# Minibinder design against UPF0102 protein HY074_12455

The target is UPF0102 protein HY074_12455 from a Deltaproteobacteria bacterium.

Target sequence: MEKKPDLKPGPSTRERGLAAELLVRRHLVAGGFAFIESNFYWKGGELDLIFLDQAGVLVFVEVRSAADDSAWLRYTVSGAKQRRLINTALRYRMIRDFARRLPYRFDMAWVEGTRVEHWKNVLMT

Starting binder sequence: MSADDRAYLRILENGREDLREVIAELEEARREGLSFPEVRERLGMGALVVDPFEPPESIEARIRQLERAVANYERMIERVLA

This is the structural model for those sequences.
């Protein structure tokens, strides 16, 4: 728990989300991933971060933080959320020609302060 | 070469160059005698997390991991150019 106040108000929810995504991106690139793009939207679905892993697998990374989830839910994705992620990723692969032939998976990243936890292959495909 | 192949090649080349930049920074940090926590802060990597594909926290191990990733990207680039 921090004891000293910040010099300015804490960041908004949107600013915390962007900061968390940047932290995850830097973490994964330093771990050997190639960044492709962020914030892909299709018909109510969203993909937070999109990478290639070290083997050239297309990886869709869902970013979560302590501000968004409780600890007991951080490793799970609801059935409705899973369906949206899968459908949006399938559309992504149809729209981005390079992605159509690549193997792919879904990972999750949990952010707490400056700490990043990366969990591979968190959805049933 | 198709437009699809060119887009894919750009992604691979950018990834390779990003990894090379990280390796160079890790090599400099090693020469400076930095600890891995100091390196994480310098590179904006965040705290180490539980992730089985992440190697032990030594700078040398991370460099070897990234060198293998660079080699993989180079092979993928070669396949696109073939």
């Amino acid at each position: 728990m921090e004891k000293k106040p910040d010099l300015k108000p804490g960041p908004s929810t949107r600013e915390r989300g962007l900061a968390a995504e940047l932290l995850v991106r830097r973490h994964l690139v330093a771990g050997g991933f190639a960044f492709i793009e962020s914030n892909f939207y299709w018909k109510g679905g969203e993909l937070d971060l999109i990478f290639l892993d070290q083997a050239g697998v297309l990886v869709f990374v869902e970013v979560r933080s302590a501000a968004d989830d409780s600890a007991w839910l951080r490793y799970t994705v609801s059935g409705a959320k899973q369906r949206r992620l899968i459908n949006t990723a399938l559309r992504y692969r149809m729209i981005r020609d390079f992605a159509r032939r690549l193997p792919y998976r879904f990972d999750m990243a949990w952010v707490e302060g400056t700490r990043v936890e990366h969990w591979k292959n968190v959805l049933m495909t | 070469m198709s437009a699809d192949d060119r887009a894919y090649l750009r992604i691979l080349e950018n990834g390779r160059e990003d990894l090379r930049e990280v390796i160079a920074e890790l090599e400099e940090a090693r020469r400076e005698g930095l600890s891995f926590p100091e390196v994480r802060e310098r590179l904006g990597m965040g705290a180490l997390v539980v992730d089985p594909f992440e190697p032990p926290e030594s700078i040398e191990a991370r460099i070897r991991q990234l060198e293998r990733a660079v080699a993989n990207y180079e092979r993928m680039i070669e396949r696109v150019l073939a």

All structures here come from a model, and their effects on binding are computed rather than measured.

## Contacts around target G32 and Q54

Round 1 makes the binder replacement L19->R, which is predicted to weaken binding greatly. In the starting design, L19 of helix 1 rests against target G32. The arginine variant cannot be placed reliably, so its contacts are unknown. Glycine leaves the backbone exposed to close packing, which may suit leucine better than a long, charged side chain.

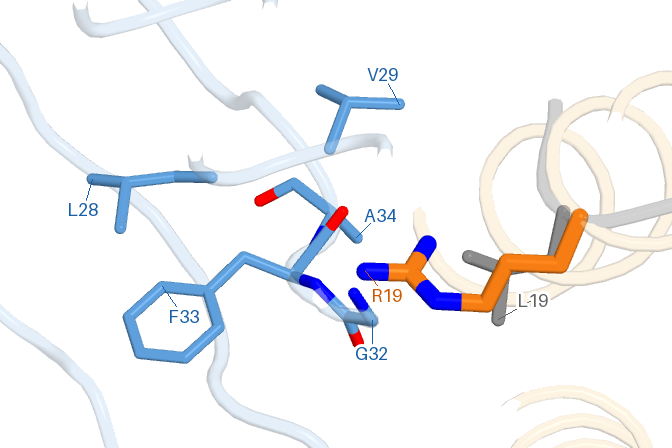
L19->R, laid onto the earlier pose near target V29, G32 and F33, with the old side chain gray, the new one orange and target residues blue. Only one of the repeated predictions is pictured each time, with dashes for its possible hydrogen bonds; the text follows the consensus of the predictions, so the two can differ.

Round 2 combines L12->R/R62->Y/M76->S and underperforms badly in silico. Binder L12 originally grazes target L52, while in helix 3, R62 hydrogen-bonds to the backbone of target A30 and M76 covers target G56. No dependable binding mode emerges. Added charge, a lost hydrogen bond or reduced packing could each be responsible.

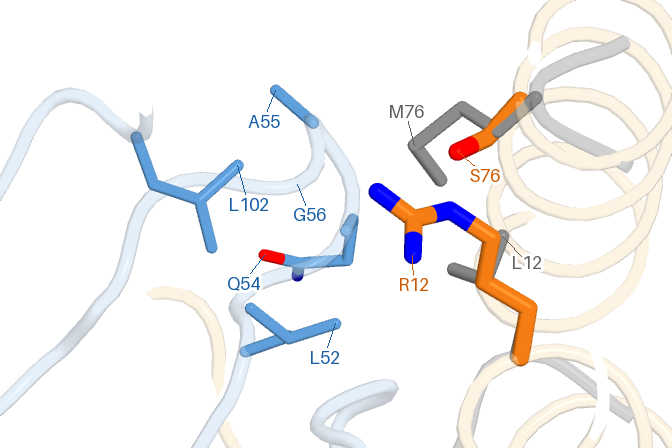
L12->R and M76->S, laid onto the earlier pose near target L52, Q54, G56 and L102.

With L19->Y, round 3 is expected to give a much weaker binder. The leucine contact with target G32 again gives way to an uncertain placement. Tyrosine is uncharged, so size or shape may be the difficulty it shares with arginine.

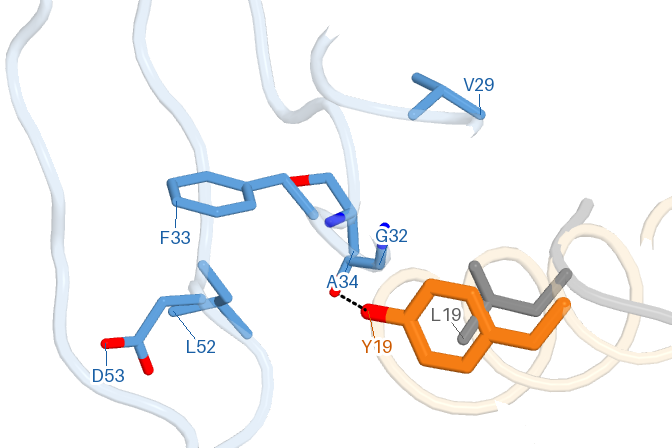
L19->Y beside target V29, G32, F33 and A34.

The set V49->Q/D51->I/M76->L in round 4 is far inferior by the score. Beforehand, binder loop residue V49 brushes target H27, R115 and V116, D51 lies against target H118, and M76 meets target G56. The model cannot settle on a new complex, and even the conservative leucine cannot be judged apart from its companions.

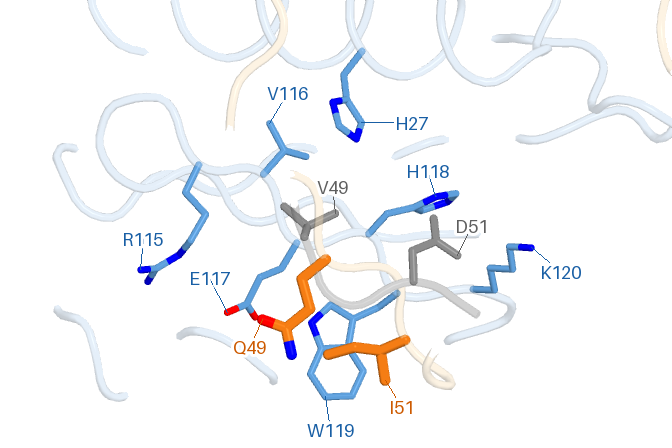
V49->Q and D51->I near target H27, R115, H118 and K120.

In round 5, A69->R is predicted to diminish binding sharply. Binder A69 sits on helix 3 directly against target Q54. Arginine may be too large for so close an approach, although no trustworthy pose is available to confirm this. The starting sequence remains the working design.

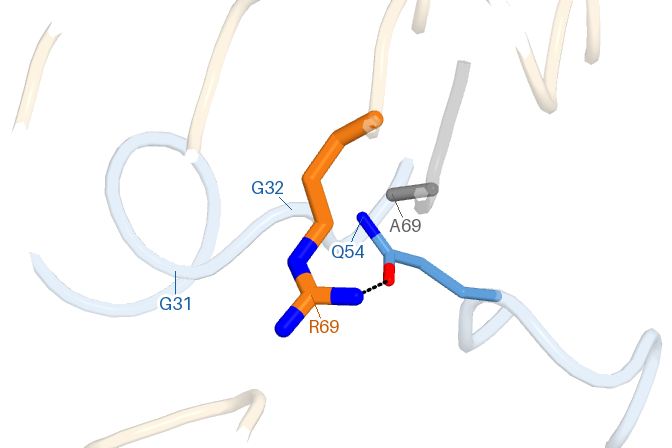
A69->R near target G31, G32 and Q54.

## The binder loop and target H27, R115 and H118

Round 6 introduces M45->I, which performs about the same in silico and is not kept. Binder M45 contacts target A30 and makes a backbone hydrogen bond to target H27. Isoleucine loses that bond but lies against target R26, H27 and A30, while binder Y73 gains a hydrogen bond to the backbone of target G32. These gains may offset the loss.

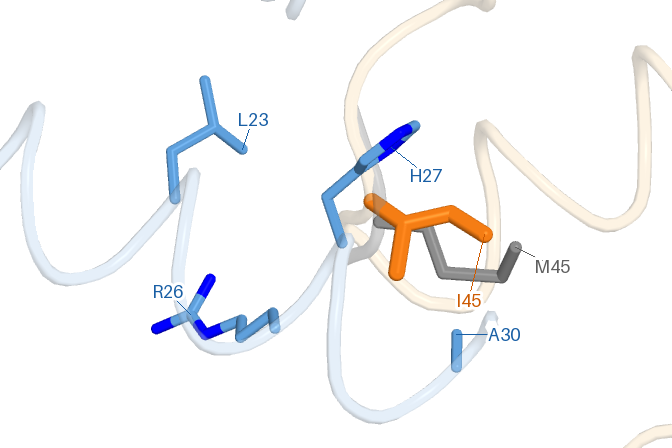
M45->I among target L23, R26, H27 and A30.

M45->P, in round 7, is predicted to weaken binding severely. Proline keeps only a glancing contact with target H27, and the binder shifts. Binder A47, Q65 and Y73 lose hydrogen bonds to the backbone of target T114, G31 and L52, respectively, although D18 now meets target V29 and Y73 bonds to target G32. Since isoleucine gives up the H27 bond at no net cost, proline's restricted backbone and poorer packing are likelier causes.

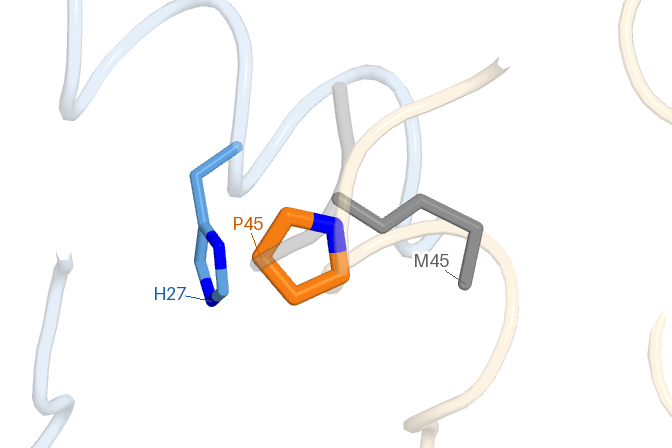
M45->P beside target H27, with the old binder laid onto the new pose.

For L12->F/D51->E/F53->S in round 8, the expected result is a far weaker binder. The replacements affect the light touch of binder L12 on target L52, the contact of D51 with target H118, and that of F53 with target H118 and K120. Serine cannot supply an aromatic face, but the variant's placement is unresolved and no single cause can be assigned.

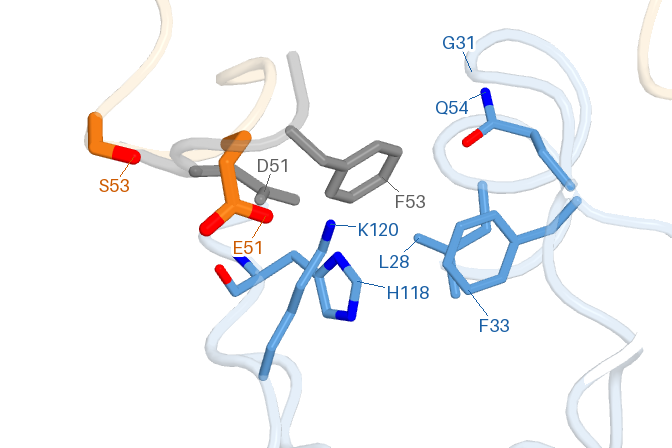
D51->E and F53->S, shown with target residues including H118 and K120.

Round 9 tests V49->D, which is predicted to strengthen binding and is carried into the working design. Valine only skims target H27, R115 and V116, and aspartate has no persistent target contact. Binder Y73 gains the bond to the backbone of target G32, but that also appears in rounds 6 and 7 without an overall benefit. The contacts therefore leave the gain unexplained; aspartate may favor a different loop conformation.

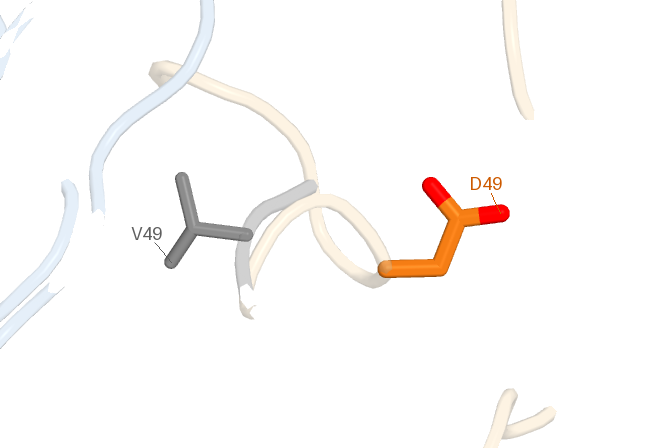
V49->D, with the old binder laid onto the new pose and no target residue close enough to draw.

Round 10, D51->E, underperforms the new working design by a wide margin in silico. Binder D51 no longer holds a steady contact with the target in this background, and neither does glutamate. The charge is unchanged, so the extra methylene might disturb the loop itself, but the interface offers no explanation.

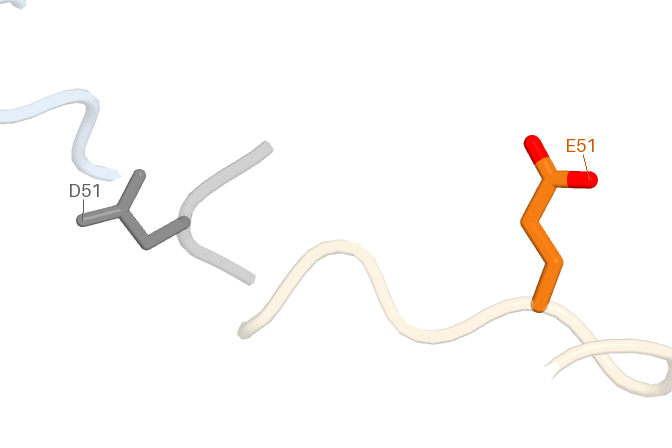
D51->E, with the old binder laid onto the new pose and no target residue within drawing range.

## Helix 1 and the binder loop

Round 11 applies L19->Y to the design carrying D49, and it is predicted to diminish binding greatly. Here binder L19 nestles against both target V29 and G32. The tyrosine variant again lacks a reliable placement, consistent with a site that has little room for a ring.

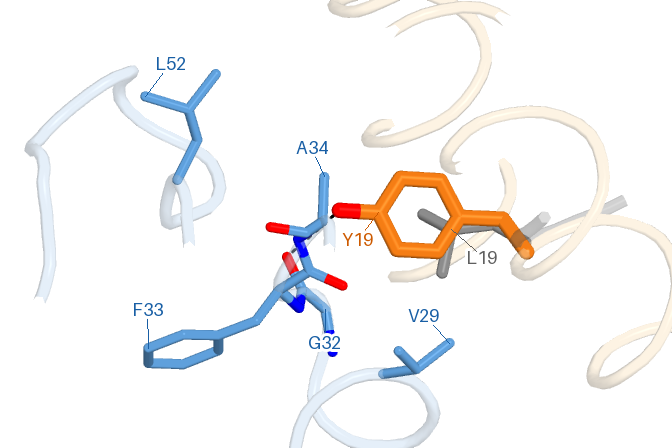
L19->Y near target V29, G32, A34 and L52.

The replacement F53->D in round 12 is inferior by the score. Neither side chain at binder position 53 stays in contact with the target, yet binder Q65 loses its hydrogen bond to the backbone of target G31. The effect seems indirect, perhaps because phenylalanine helps to organize the loop ahead of helix 3.

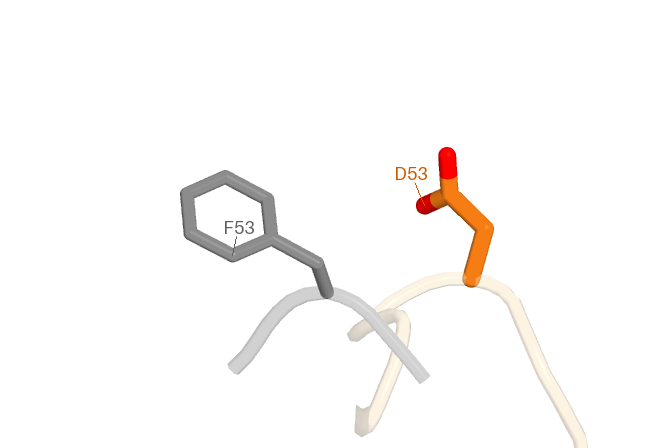
F53->D, with the old binder laid onto the new pose and no target residue near enough to show.

In round 13, D4->A is predicted to boost binding, and it joins D49 in the working design. Binder D4, near the start of helix 1, forms a salt bridge with target R101 but also presses against the like-charged target D97. Alanine retains the contact with D97 and removes both electrostatic interactions. Relief of the repulsion apparently outweighs the lost salt bridge.

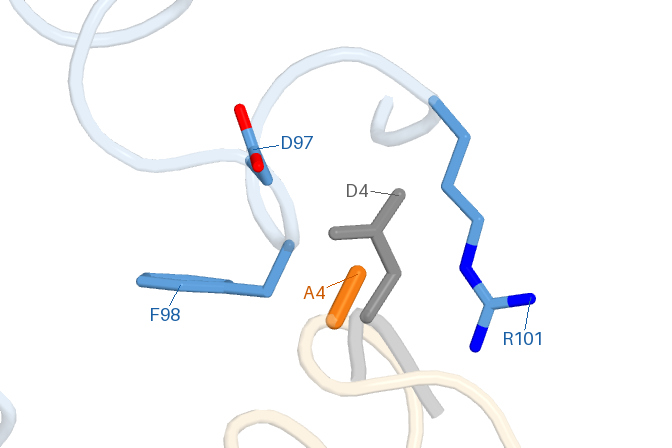
D4->A beside target D97, F98 and R101.

Round 14 brings A4->D/V22->A/L48->V and is expected to yield a much weaker binder. Aspartate restores the repulsion with target D97, while the shorter side chains at binder positions 22 and 48 lose touch with target A30 and H27, respectively. Binder A7 also leaves target F98. Hydrogen bonds rearrange, with binder N72 switching to the backbone of target Q54 and Y73 trading the backbone of target G32 for that of D53. Round 13 implicates the aspartate, but the two truncations may add to the loss.

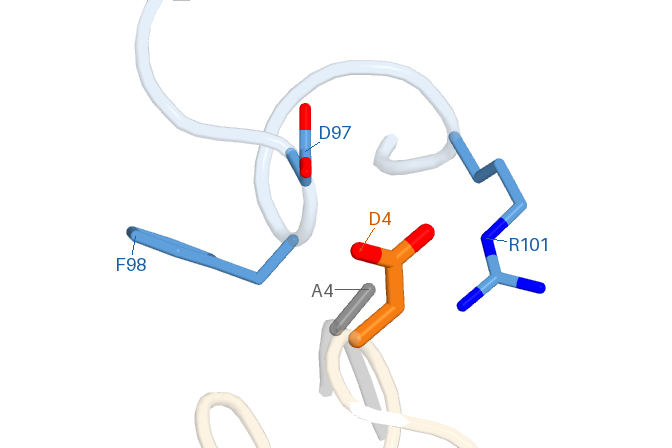
A4->D beside target D97, F98 and R101.

## The loop and flanking helices together

Round 15 combines M45->Y/A47->V/Y73->F, which outperforms the working design in silico and replaces it. The binder shifts, and position 45 exchanges its contact with target A30 for packing and a hydrogen bond with target R115, a pairing suited to tyrosine's ring and hydroxyl. Binder position 47 moves from light contact with target H27 and V116 to equally light contact with R26 and A30.

Without its hydroxyl, binder position 73 gives up hydrogen bonds to the backbone of target G32, A34 and L52, along with packing against D53 and Q54. The ring now lies on target G32 and A34. Binder N72 gains a bond to the backbone of target Q54, while L66 and A69 lose their contacts with target G31 and Q54. The new arrangement appears to compensate for these losses, but no replacement can be credited individually.

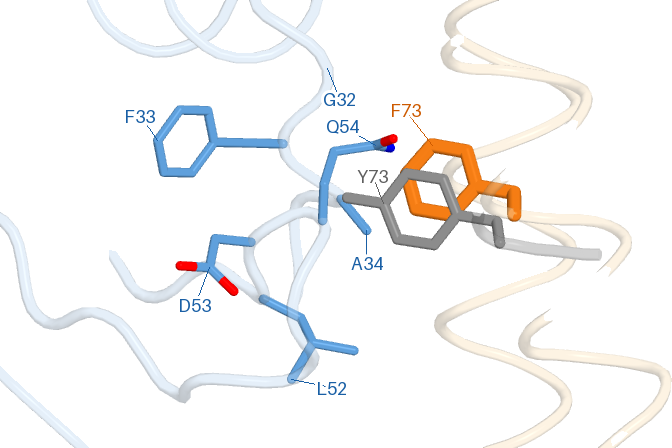
Y73->F among target G32, A34, L52, D53 and Q54.

With A4->K/L19->K/G46->H, round 16 is predicted to weaken binding markedly and is not retained. Originally, binder A4 meets target D97, L19 skims target V29, A30 and G32, and G46 lies lightly by target H27 and A30. The variant adopts a different pose. Binder K4 contacts target W72, E117 and W119, forming a salt bridge with E117 but approaching the like-charged R115. Binder K19 grazes target I86 and M124, and H46 makes a backbone hydrogen bond to target N87. These contacts reflect relocation and do not reveal which replacement disfavors the original site.

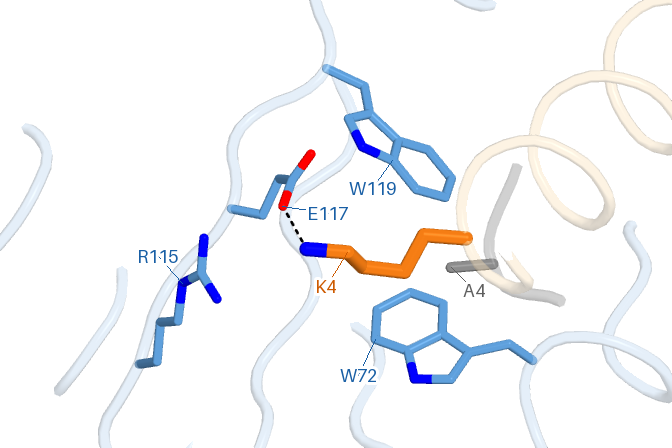
A4->K near target W72, R115, E117 and W119, with the old binder laid onto the new pose.

## The overall interface

The best design is that of round 15, carrying D4->A/M45->Y/A47->V/V49->D/Y73->F. It is expected to be a much stronger binder than the starting sequence, and its interface is modelled with confidence.

Final binder sequence: MSAADRAYLRILENGREDLREVIAELEEARREGLSFPEVRERLGYGVLDVDPFEPPESIEARIRQLERAVANFERMIERVLA

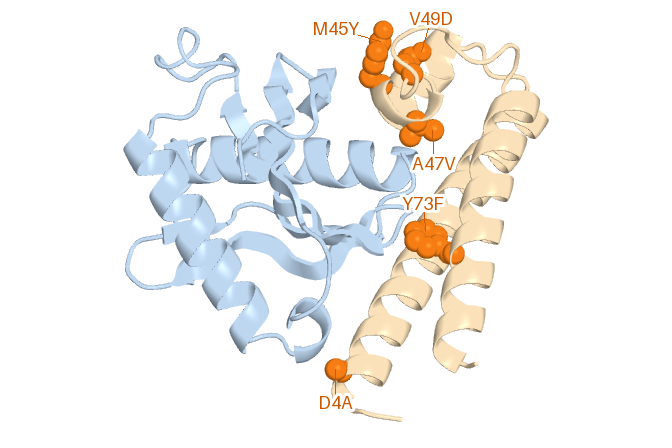
The whole final complex, with the target pale blue, the binder pale orange and side chains that differ from the start as orange spheres.

The predictions favor a nonpolar face on helix 1, with binder A7, Y8 and I11 together covering target I36, L52, F98 and L102, and a small, neutral residue at position 4 beside target D97. On helix 3, binder R62 hydrogen-bonds to the backbone of target A30, while N72 bonds to target Q54 and M76 lies against it. An aromatic ring at binder position 73 covers target G32 and A34, and its hydroxyl is dispensable in the company of Y45 and V47.

In the favored arrangement, binder Y45 engages target R115 and V50 meets target G31. Target R26 forms a salt bridge with binder E25 and a hydrogen bond with the backbone of binder L43. The predictions also favor D49, D51 and F53 in the binder loop, although none makes a steady target contact, and they favor keeping L19 and A69.

The choices they disfavor in the binder are aspartate at 4 or 53, arginine or tyrosine at 19, proline at 45, glutamate at 51 and arginine at 69. Overall, they point to compact side chains where the helices approach the target closely, no like charge beside target D97, and caution with loop residues that seem to lie outside the interface.